# Mutating a minibinder against a bacterial SH3 domain-containing protein

The target is an SH3 domain-containing protein from Photobacterium ganghwense. Its binding site, built mostly from strands and loops, mixes tryptophans and tyrosines with acidic and other polar side chains.

Target sequence: MKLYKVTRQHRSEYPHPIHFAKGATLFVGEEYQGQEEWHNWFYCRTEDGAAGWVPEQIFKRITNDTAIALKSYTARELNVDEGDTLYGSTRMNGWIWCEFPNCSNKVETSGWVPIDNLTDACTLTQC

Starting minibinder, 70 residues: GPVPALRARAQRYYERIERQMRAARFYGRPAYAFRRYYGRLDRNNPAALRRFIRQAKRLLRMLRRFEASQ

Modelled complex:
Amino acid sequence: MKLYKVTRQHRSEYPHPIHFAKGATLFVGEEYQGQEEWHNWFYCRTEDGAAGWVPEQIFKRITNDTAIALKSYTARELNVDEGDTLYGSTRMNGWIWCEFPNCSNKVETSGWVPIDNLTDACTLTQC
Amino acid sequence: GPVPALRARAQRYYERIERQMRAARFYGRPAYAFRRYYGRLDRNNPAALRRFIRQAKRLLRMLRRFEASQ
Repeated sequence: MKLYKVTRQHRSEYPHPIHFAKGATLFVGEEYQGQEEWHNWFYCRTEDGAAGWVPEQIFKRITNDTAIALKSYTARELNVDEGDTLYGSTRMNGWIWCEFPNCSNKVETSGWVPIDNLTDACTLTQC
Repeated sequence: GPVPALRARAQRYYERIERQMRAARFYGRPAYAFRRYYGRLDRNNPAALRRFIRQAKRLLRMLRRFEASQ
């Protein structure tokens, strides 16, 4: 985990982000076509009807249209304001999984944040 | 040279894609990735502009298919 500072606010556009546990069955659809570095995103559905874009490394195809989740996953993005301090861990496709350092009155305390909206809070101090 | 015309084409495709993303309810990290790509585009490099335009055309076709499948 590293400490980050938010340099620009981020707001999620997802009303209901897809989420599932390791071992879940996924129905795999359209591949993202907008940028070659990002071609590994697929539009997936869960058995209970949630839908969203999922990176290829999250699942293993079983048939042309179905897959098994290799790990738990959520597309939830974290709403953050300029000046916020966050712990960041996993990096994925230009996003970092982040958590607020303290329990707060915030509705969500963890989620994906764009790396471009963050700076390393401890880089210059090397603490 | 070709750079002003390529910039104008790139911008027209970006604006068209923004409208299609909203119409198709295309949200989240892939939408952000495309907006970021346009924002960081080297507007003085004709090869980069041509590449962006090619990828924008591909995304526009995908967005039309995506909307039709909803």

The binder meets the target with its second and third helices and the loop leading into the second. Each mutant is made from the best design so far, the incumbent, and compared with it. Structures and outcomes alike are computed, so every verdict comes from a prediction rather than an experiment.

## 1. p.Arg35Phe/p.Gln55Asn

By the model's reckoning, the p.Arg35Phe/p.Gln55Asn mutant binds about as well as the starting design. In the second helix, Arg35 forms a salt bridge with the target's Glu13, whereas phenylalanine finds no lasting partner. In the third, Gln55 rests against the target's Gln35, while the shorter asparagine only grazes Gln33. Neither original contact seems essential, and the starting design stays.

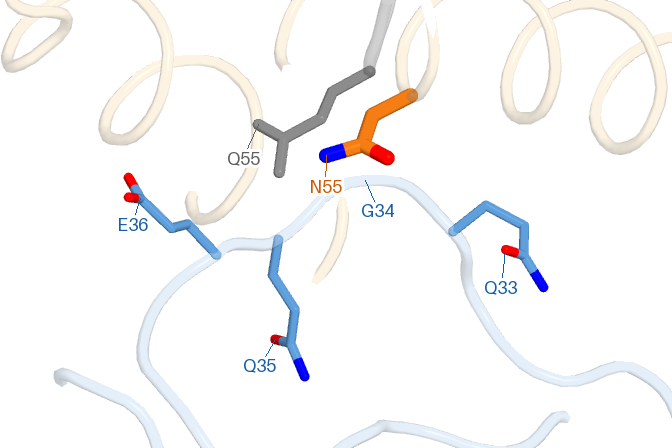
The p.Gln55Asn mutation, with the old side chain in gray, the new one in orange, and target residues Gln33, Gly34, Gln35 and Glu36 in blue. The close-ups each come from a single predicted structure, whose polar contacts are dashed; the text follows the consensus of the predictions, so the two can differ.

## 2. p.Arg65Tyr

Once p.Arg65Tyr is introduced, predicted binding is neither tighter nor weaker. Arg65, in the third helix, pairs with the target's Glu30, and tyrosine gives up that salt bridge without replacing it. The pair may be worth little, as is common where water competes for the charges. Arginine stays.

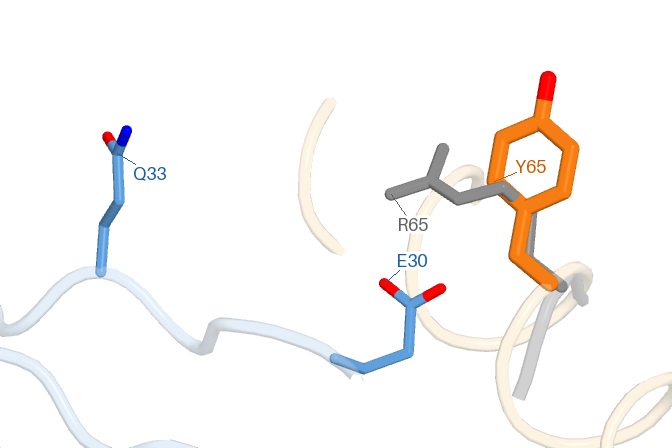
The p.Arg65Tyr mutation beside target residues Glu30 and Gln33.

## 3. p.Tyr32Met

In this model, p.Tyr32Met appears to leave the binder no better or worse at binding. The binder's Tyr32, in the second helix, lies against the target's Trp95 and Pro114 and hydrogen-bonds to Asn117. Methionine keeps only the Trp95 contact. A new backbone hydrogen bond from the binder's Tyr27 to the target's Tyr14 may compensate, but the mutation is not kept.

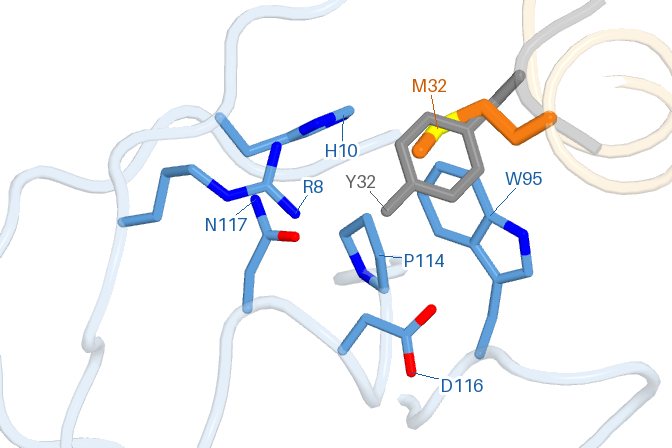
The p.Tyr32Met mutation among target residues including Trp95, Pro114 and Asn117.

## 4. p.Gln55Tyr

After p.Gln55Tyr, the binder is predicted to bind more tightly. Tyrosine preserves glutamine's contact with the target's Gln35 and adds hydrogen bonds to the target's Tyr32 and the backbone of Gln33. Its long, rigid side chain plausibly delivers a polar group to partners that glutamine does not engage. Elsewhere, the binder's Phe66 picks up the target's Glu30. This mutant becomes the incumbent.

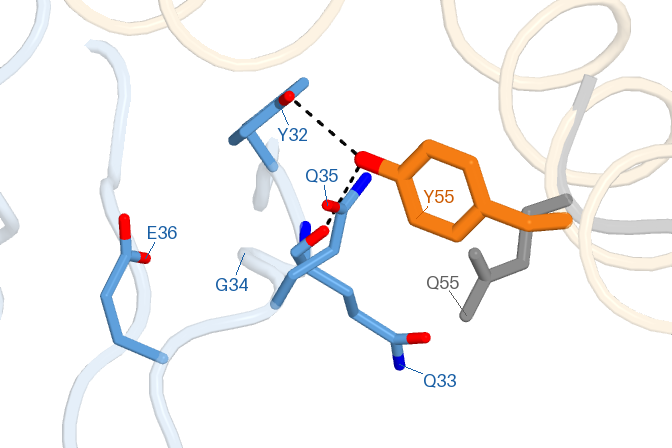
The p.Gln55Tyr mutation alongside the target stretch from Tyr32 to Glu36.

## 5. p.Arg29Val/p.Ala31Arg

As for p.Arg29Val/p.Ala31Arg, the modelled binder holds the target far more loosely. Early in the second helix, Arg29 stretches across the target's Trp41, Glu77, Trp95 and Trp112 and hydrogen-bonds to Tyr73. Valine touches Trp38, Trp41 and Trp95 but loses the rest, and the neighboring binder residue Pro30 loses its backbone hydrogen bond to the target's Tyr32.

Arg31 gains a salt bridge with the target's Glu13, which alanine only brushed. A short, branched residue at position 29 may fit the tryptophans poorly, though either mutation could be responsible. Both are discarded.

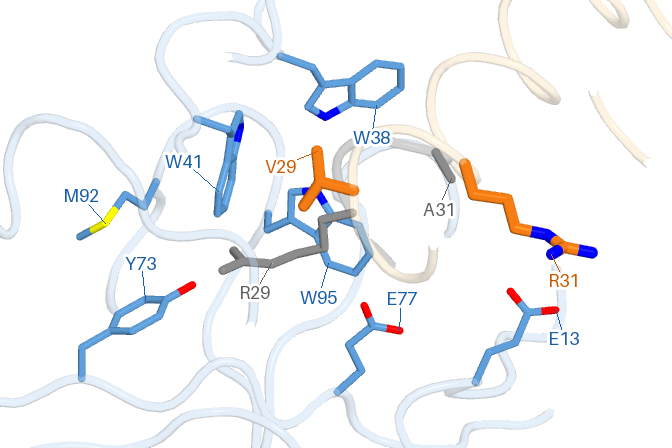
The p.Arg29Val/p.Ala31Arg pair with target residues including Glu13, Trp41, Tyr73 and Trp95.

## 6. p.Phe34Asn/p.Arg65Asp

By the model's reckoning, the p.Phe34Asn/p.Arg65Asp mutant is a far weaker binder than the incumbent. It cannot be placed reliably on the target, so its contacts are unknown. Beforehand, Phe34 in the second helix skims the target's Tyr32, and Arg65 pairs with the target's Glu30. Aspartate could repel that glutamate, and both new residues are relatively poor helix formers, but these are only possibilities. The incumbent stands.

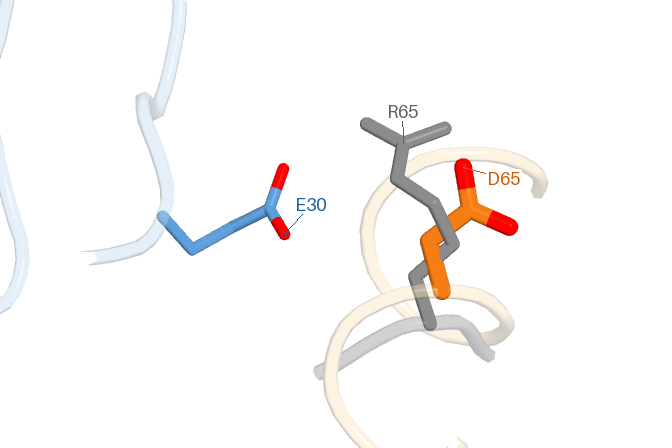
The p.Arg65Asp mutation, laid onto the earlier design's pose, near the target's Glu30.

## 7. p.Tyr32Phe

Once p.Tyr32Phe is introduced, predicted binding weakens. Both rings lie against the target's Trp95 and Pro114. It is tempting to blame the missing hydroxyl, but the binder's Tyr32 shows no hydrogen bond to the target in this incumbent, and methionine, which also lacks one, was tolerated earlier. The contacts do not explain the loss, and tyrosine stays.

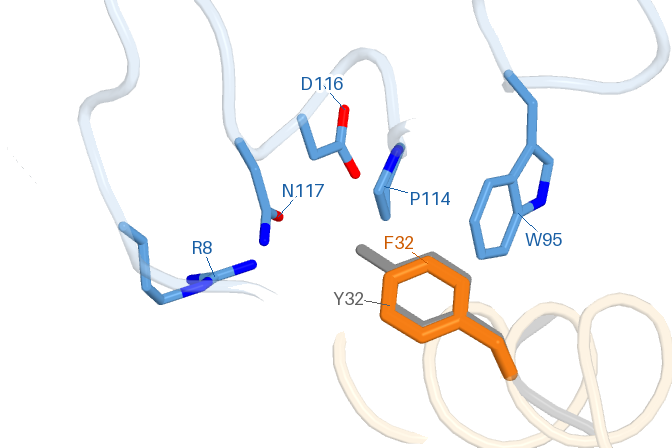
The p.Tyr32Phe mutation with target residues including Trp95, Pro114 and Asn117.

## 8. p.Arg29Met/p.Tyr55His

In this model, p.Arg29Met/p.Tyr55His appears to leave the binder better at binding. Met29 retains arginine's contacts with the target's Trp41, Trp95 and Trp112 while giving up Tyr73 and Glu77. Its flexible, uncharged, sulfur-containing chain is a natural partner for aromatic rings.

His55 keeps the hydrogen bond to the target's Tyr32 and now also presses against that residue, though it lets go of Gln33 and Gln35. The credit cannot be divided between the mutations, and both pass into the new incumbent.

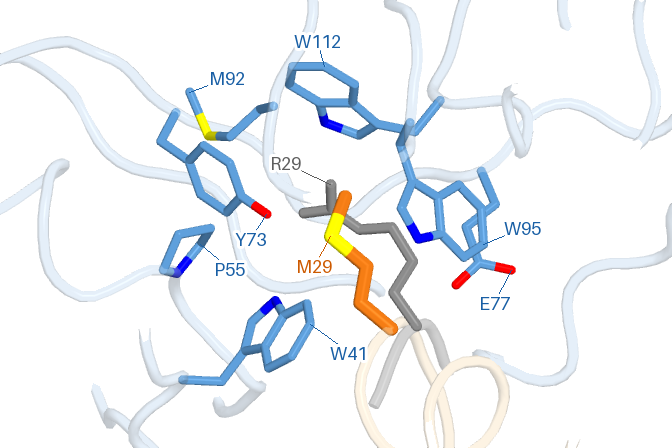
The p.Arg29Met mutation among target residues including Trp41, Trp95 and Trp112.

## 9. p.Ser69Ala

After p.Ser69Ala, the binder is expected to bind as before. Ser69, near the end of the third helix, has no persistent contact with the target, and alanine scarcely reaches the target's Arg45. The position seems too peripheral for so small a change to matter, and serine remains.

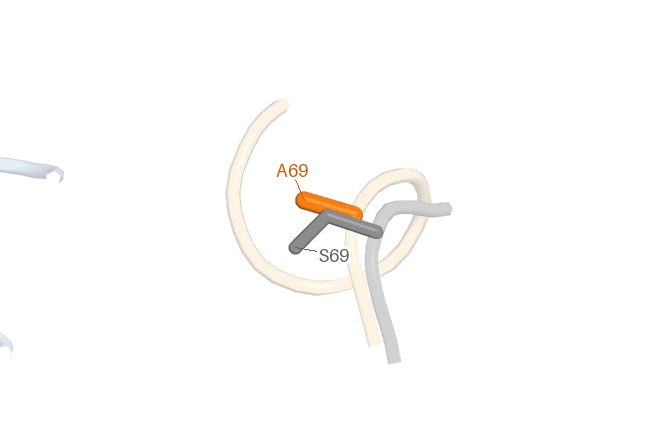
The p.Ser69Ala mutation, with no target residue close enough to draw.

## 10. p.Met29Leu/p.Met62Gln

With p.Met29Leu/p.Met62Gln, computed binding is far looser. Leu29 touches the same target tryptophans as methionine, though its branched shape may suit them less well. In the third helix, Met62 lies against the target's Glu30 and Trp53. Glutamine leaves Trp53 and hydrogen-bonds to the target backbone at Glu31 and Gln33.

The binder's His55 also loses its hydrogen bond to the target's Tyr32. New polar contacts may not repay lost nonpolar packing, but neither mutation is tested alone, and neither is kept.

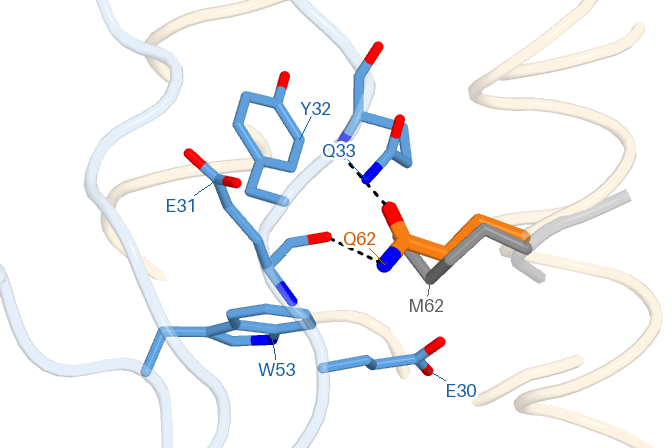
The p.Met62Gln mutation with target residues Glu30, Glu31, Tyr32, Gln33 and Trp53.

## 11. p.Phe34Gln

By the model's reckoning, the p.Phe34Gln mutant is as good a binder as the incumbent, which stays. Either side chain only grazes the target's Tyr32. The binder's His55 loses its hold on that tyrosine, at no evident cost. Position 34 apparently needs no aromatic ring, which casts some suspicion on Asp65 in mutant 6, although glutamine also suits a helix better than the asparagine used there.

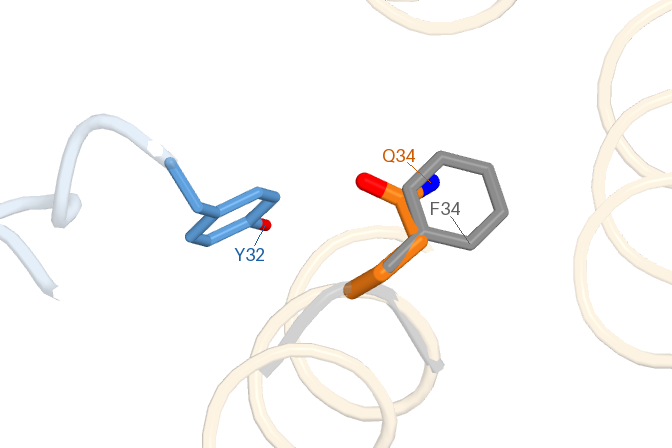
The p.Phe34Gln mutation near the target's Tyr32.

## 12. p.Phe26Ser

Once p.Phe26Ser is introduced, the design is predicted to be a far weaker binder. Phe26 sits in the loop before the second helix and nestles against the target's Tyr32 and Trp53. With serine there, the model finds no convincing bound arrangement. A small polar group cannot replace a broad nonpolar face, so the ring probably serves as an anchor. Phenylalanine stays.

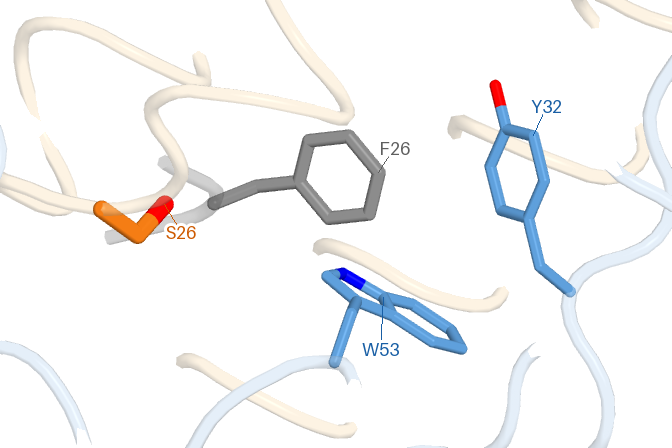
The p.Phe26Ser mutation with target residues Tyr32 and Trp53.

## 13. p.Met62Phe

In this model, p.Met62Phe appears to leave the binder worse at binding. Phenylalanine keeps methionine's contacts with the target's Glu30 and Trp53 and adds Glu31 and Tyr32. Elsewhere, however, the binder's Ala33, Arg36 and His55 lose their packing against the target's Trp41, Trp38 and Tyr32, respectively. The rigid ring may make room for itself at the expense of the wider fit, and methionine is retained.

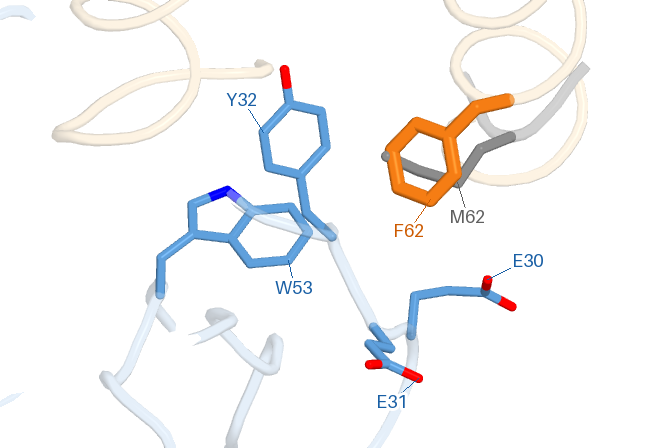
The p.Met62Phe mutation with target residues Glu30, Glu31, Tyr32 and Trp53.

## 14. p.Ala33Asn

After p.Ala33Asn, the binder is expected to bind more tightly. Ala33, in the second helix, touches the target's Trp38 and Trp41. Asparagine keeps the Trp38 contact and forms hydrogen bonds to the target's Trp95 and the backbone of Asn93. Its compact amide, both donor and acceptor, seems to satisfy polar groups that a methyl cannot.

The binder's Met29 also gains contact with the target's Ala75 and Glu77, including a backbone hydrogen bond to the latter, while the binder's Tyr27 eases away from the target's Tyr14 and Pro15. This mutant becomes the incumbent.

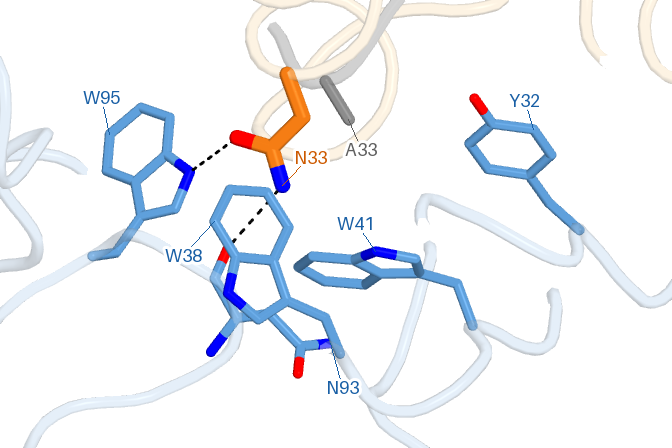
The p.Ala33Asn mutation among target residues including Trp38, Asn93 and Trp95.

## 15. p.Tyr27Glu/p.Phe66Leu

As for p.Tyr27Glu/p.Phe66Leu, modelled binding is much like the incumbent's. The binder's loop residue Tyr27 is by now only lightly engaged, and its glutamate replacement settles against the target's Tyr14. In the third helix, Leu66 preserves phenylalanine's contacts with the target's Glu30, Tyr43 and Trp53. Both binder rings seem replaceable in this combination, but neither mutation is carried forward.

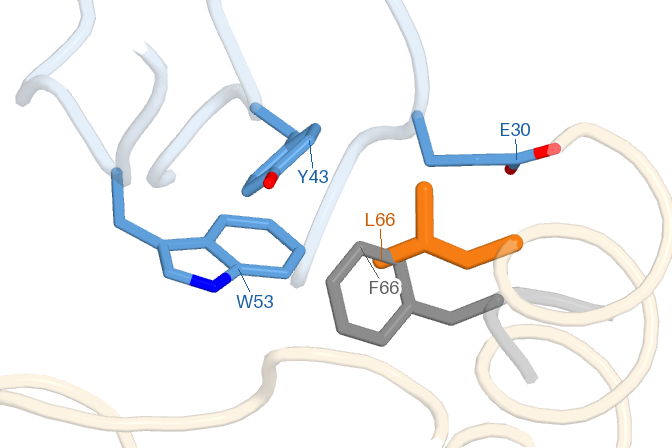
The p.Phe66Leu mutation with target residues Glu30, Tyr43 and Trp53.

## 16. p.Arg9Glu/p.Phe66Leu

By the model's reckoning, the p.Arg9Glu/p.Phe66Leu mutant is a weaker binder than the incumbent. Position 9, in the first helix, makes no stable target contact with either side chain. This time Leu66 touches only the target's Tyr43, losing Glu30 and Trp53. The charge reversal may act indirectly, or Glu27 may have masked a cost of leucine in the previous mutant. The contacts cannot settle this, and the pair is dropped.

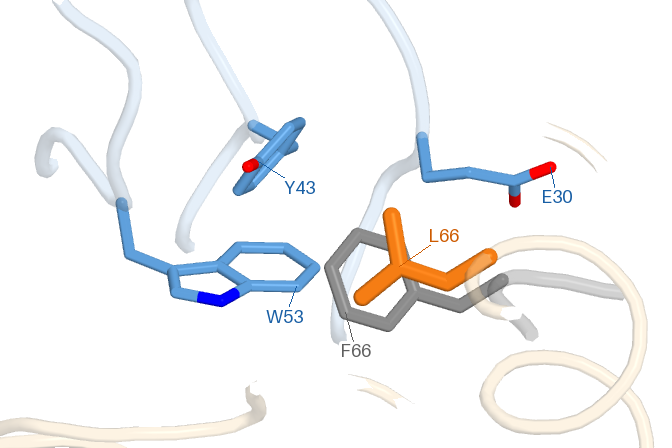
The p.Phe66Leu mutation in this mutant, beside target residues Glu30, Tyr43 and Trp53.

## 17. p.Asn33Tyr

Once p.Asn33Tyr is introduced, predicted binding becomes far weaker. Tyrosine still touches the target's Trp38 but forfeits the hydrogen bonds to Asn93 and Trp95, and the binder's Met29 loses the target's Ala75 and Glu77. Since alanine also worked here, if less well than asparagine, excess bulk probably compounds the missing bonds. Asparagine stays.

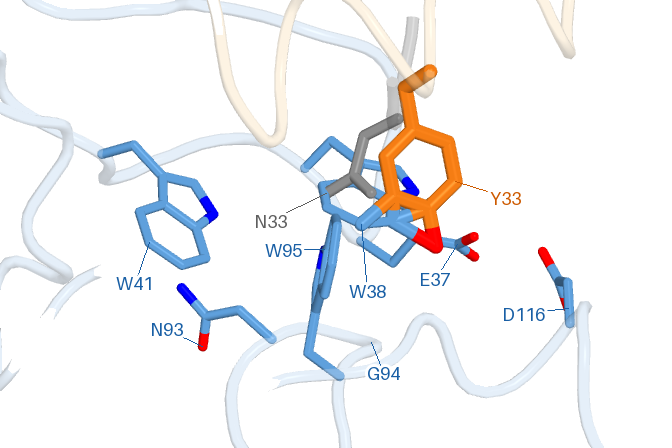
The p.Asn33Tyr mutation among target residues including Trp38, Asn93 and Trp95.

## 18. p.Phe26Trp

In this model, p.Phe26Trp appears to leave the binder worse at binding. Tryptophan meets the target's Tyr32 and Trp53 just as phenylalanine does, while the binder's Phe66 loses the target's Glu30. These contacts offer little explanation, though the larger ring may fit less neatly. The incumbent is unchanged.

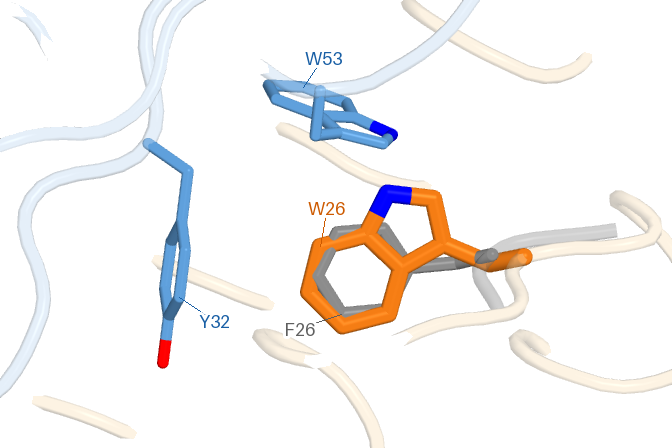
The p.Phe26Trp mutation with target residues Tyr32 and Trp53.

## What this target wants from a binder

The best design carries p.Arg29Met/p.Ala33Asn/p.Gln55His relative to the start. It is predicted to bind far better than the starting design, with a confidently modelled interface.

Final sequence: GPVPALRARAQRYYERIERQMRAARFYGMPAYNFRRYYGRLDRNNPAALRRFIRHAKRLLRMLRRFEASQ

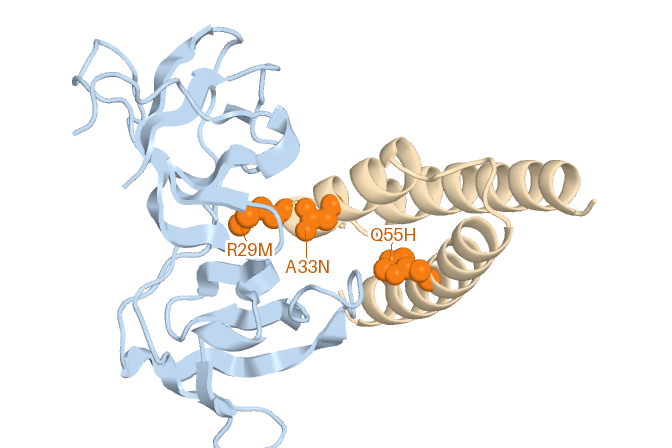
The whole final complex, with the target in pale blue, the binder in pale orange, and side chains that differ from the start as orange spheres.

The predictions favor well-sized nonpolar side chains against the target's aromatic residues. At binder position 26, facing the target's Tyr32 and Trp53, phenylalanine beats tryptophan and far outdoes serine. At position 62, methionine is preferred to phenylalanine. Methionine also looks suitable at position 29, among the target's Trp41, Trp95 and Trp112, although every change there came with a second mutation.

They also favor well-placed hydrogen bonds: a compact asparagine at binder position 33 for the target's Asn93 and Trp95, and a polar ring, tyrosine or histidine, at position 55 for the target's Tyr32. The binder's own position 32 accepts tyrosine or methionine but fares worse with phenylalanine. Binder arginines pair with the target's Glu13, Glu30 and Asp116. The first two pairings appear dispensable, while the arginines facing Asp116 were never mutated.

The predictions argue against shrinking or enlarging Phe26 and against bulky rings at binder positions 33 and 62. More tentatively, they disfavor branched residues at 29, glutamine at 62 and an acid at 65, opposite the target's Glu30.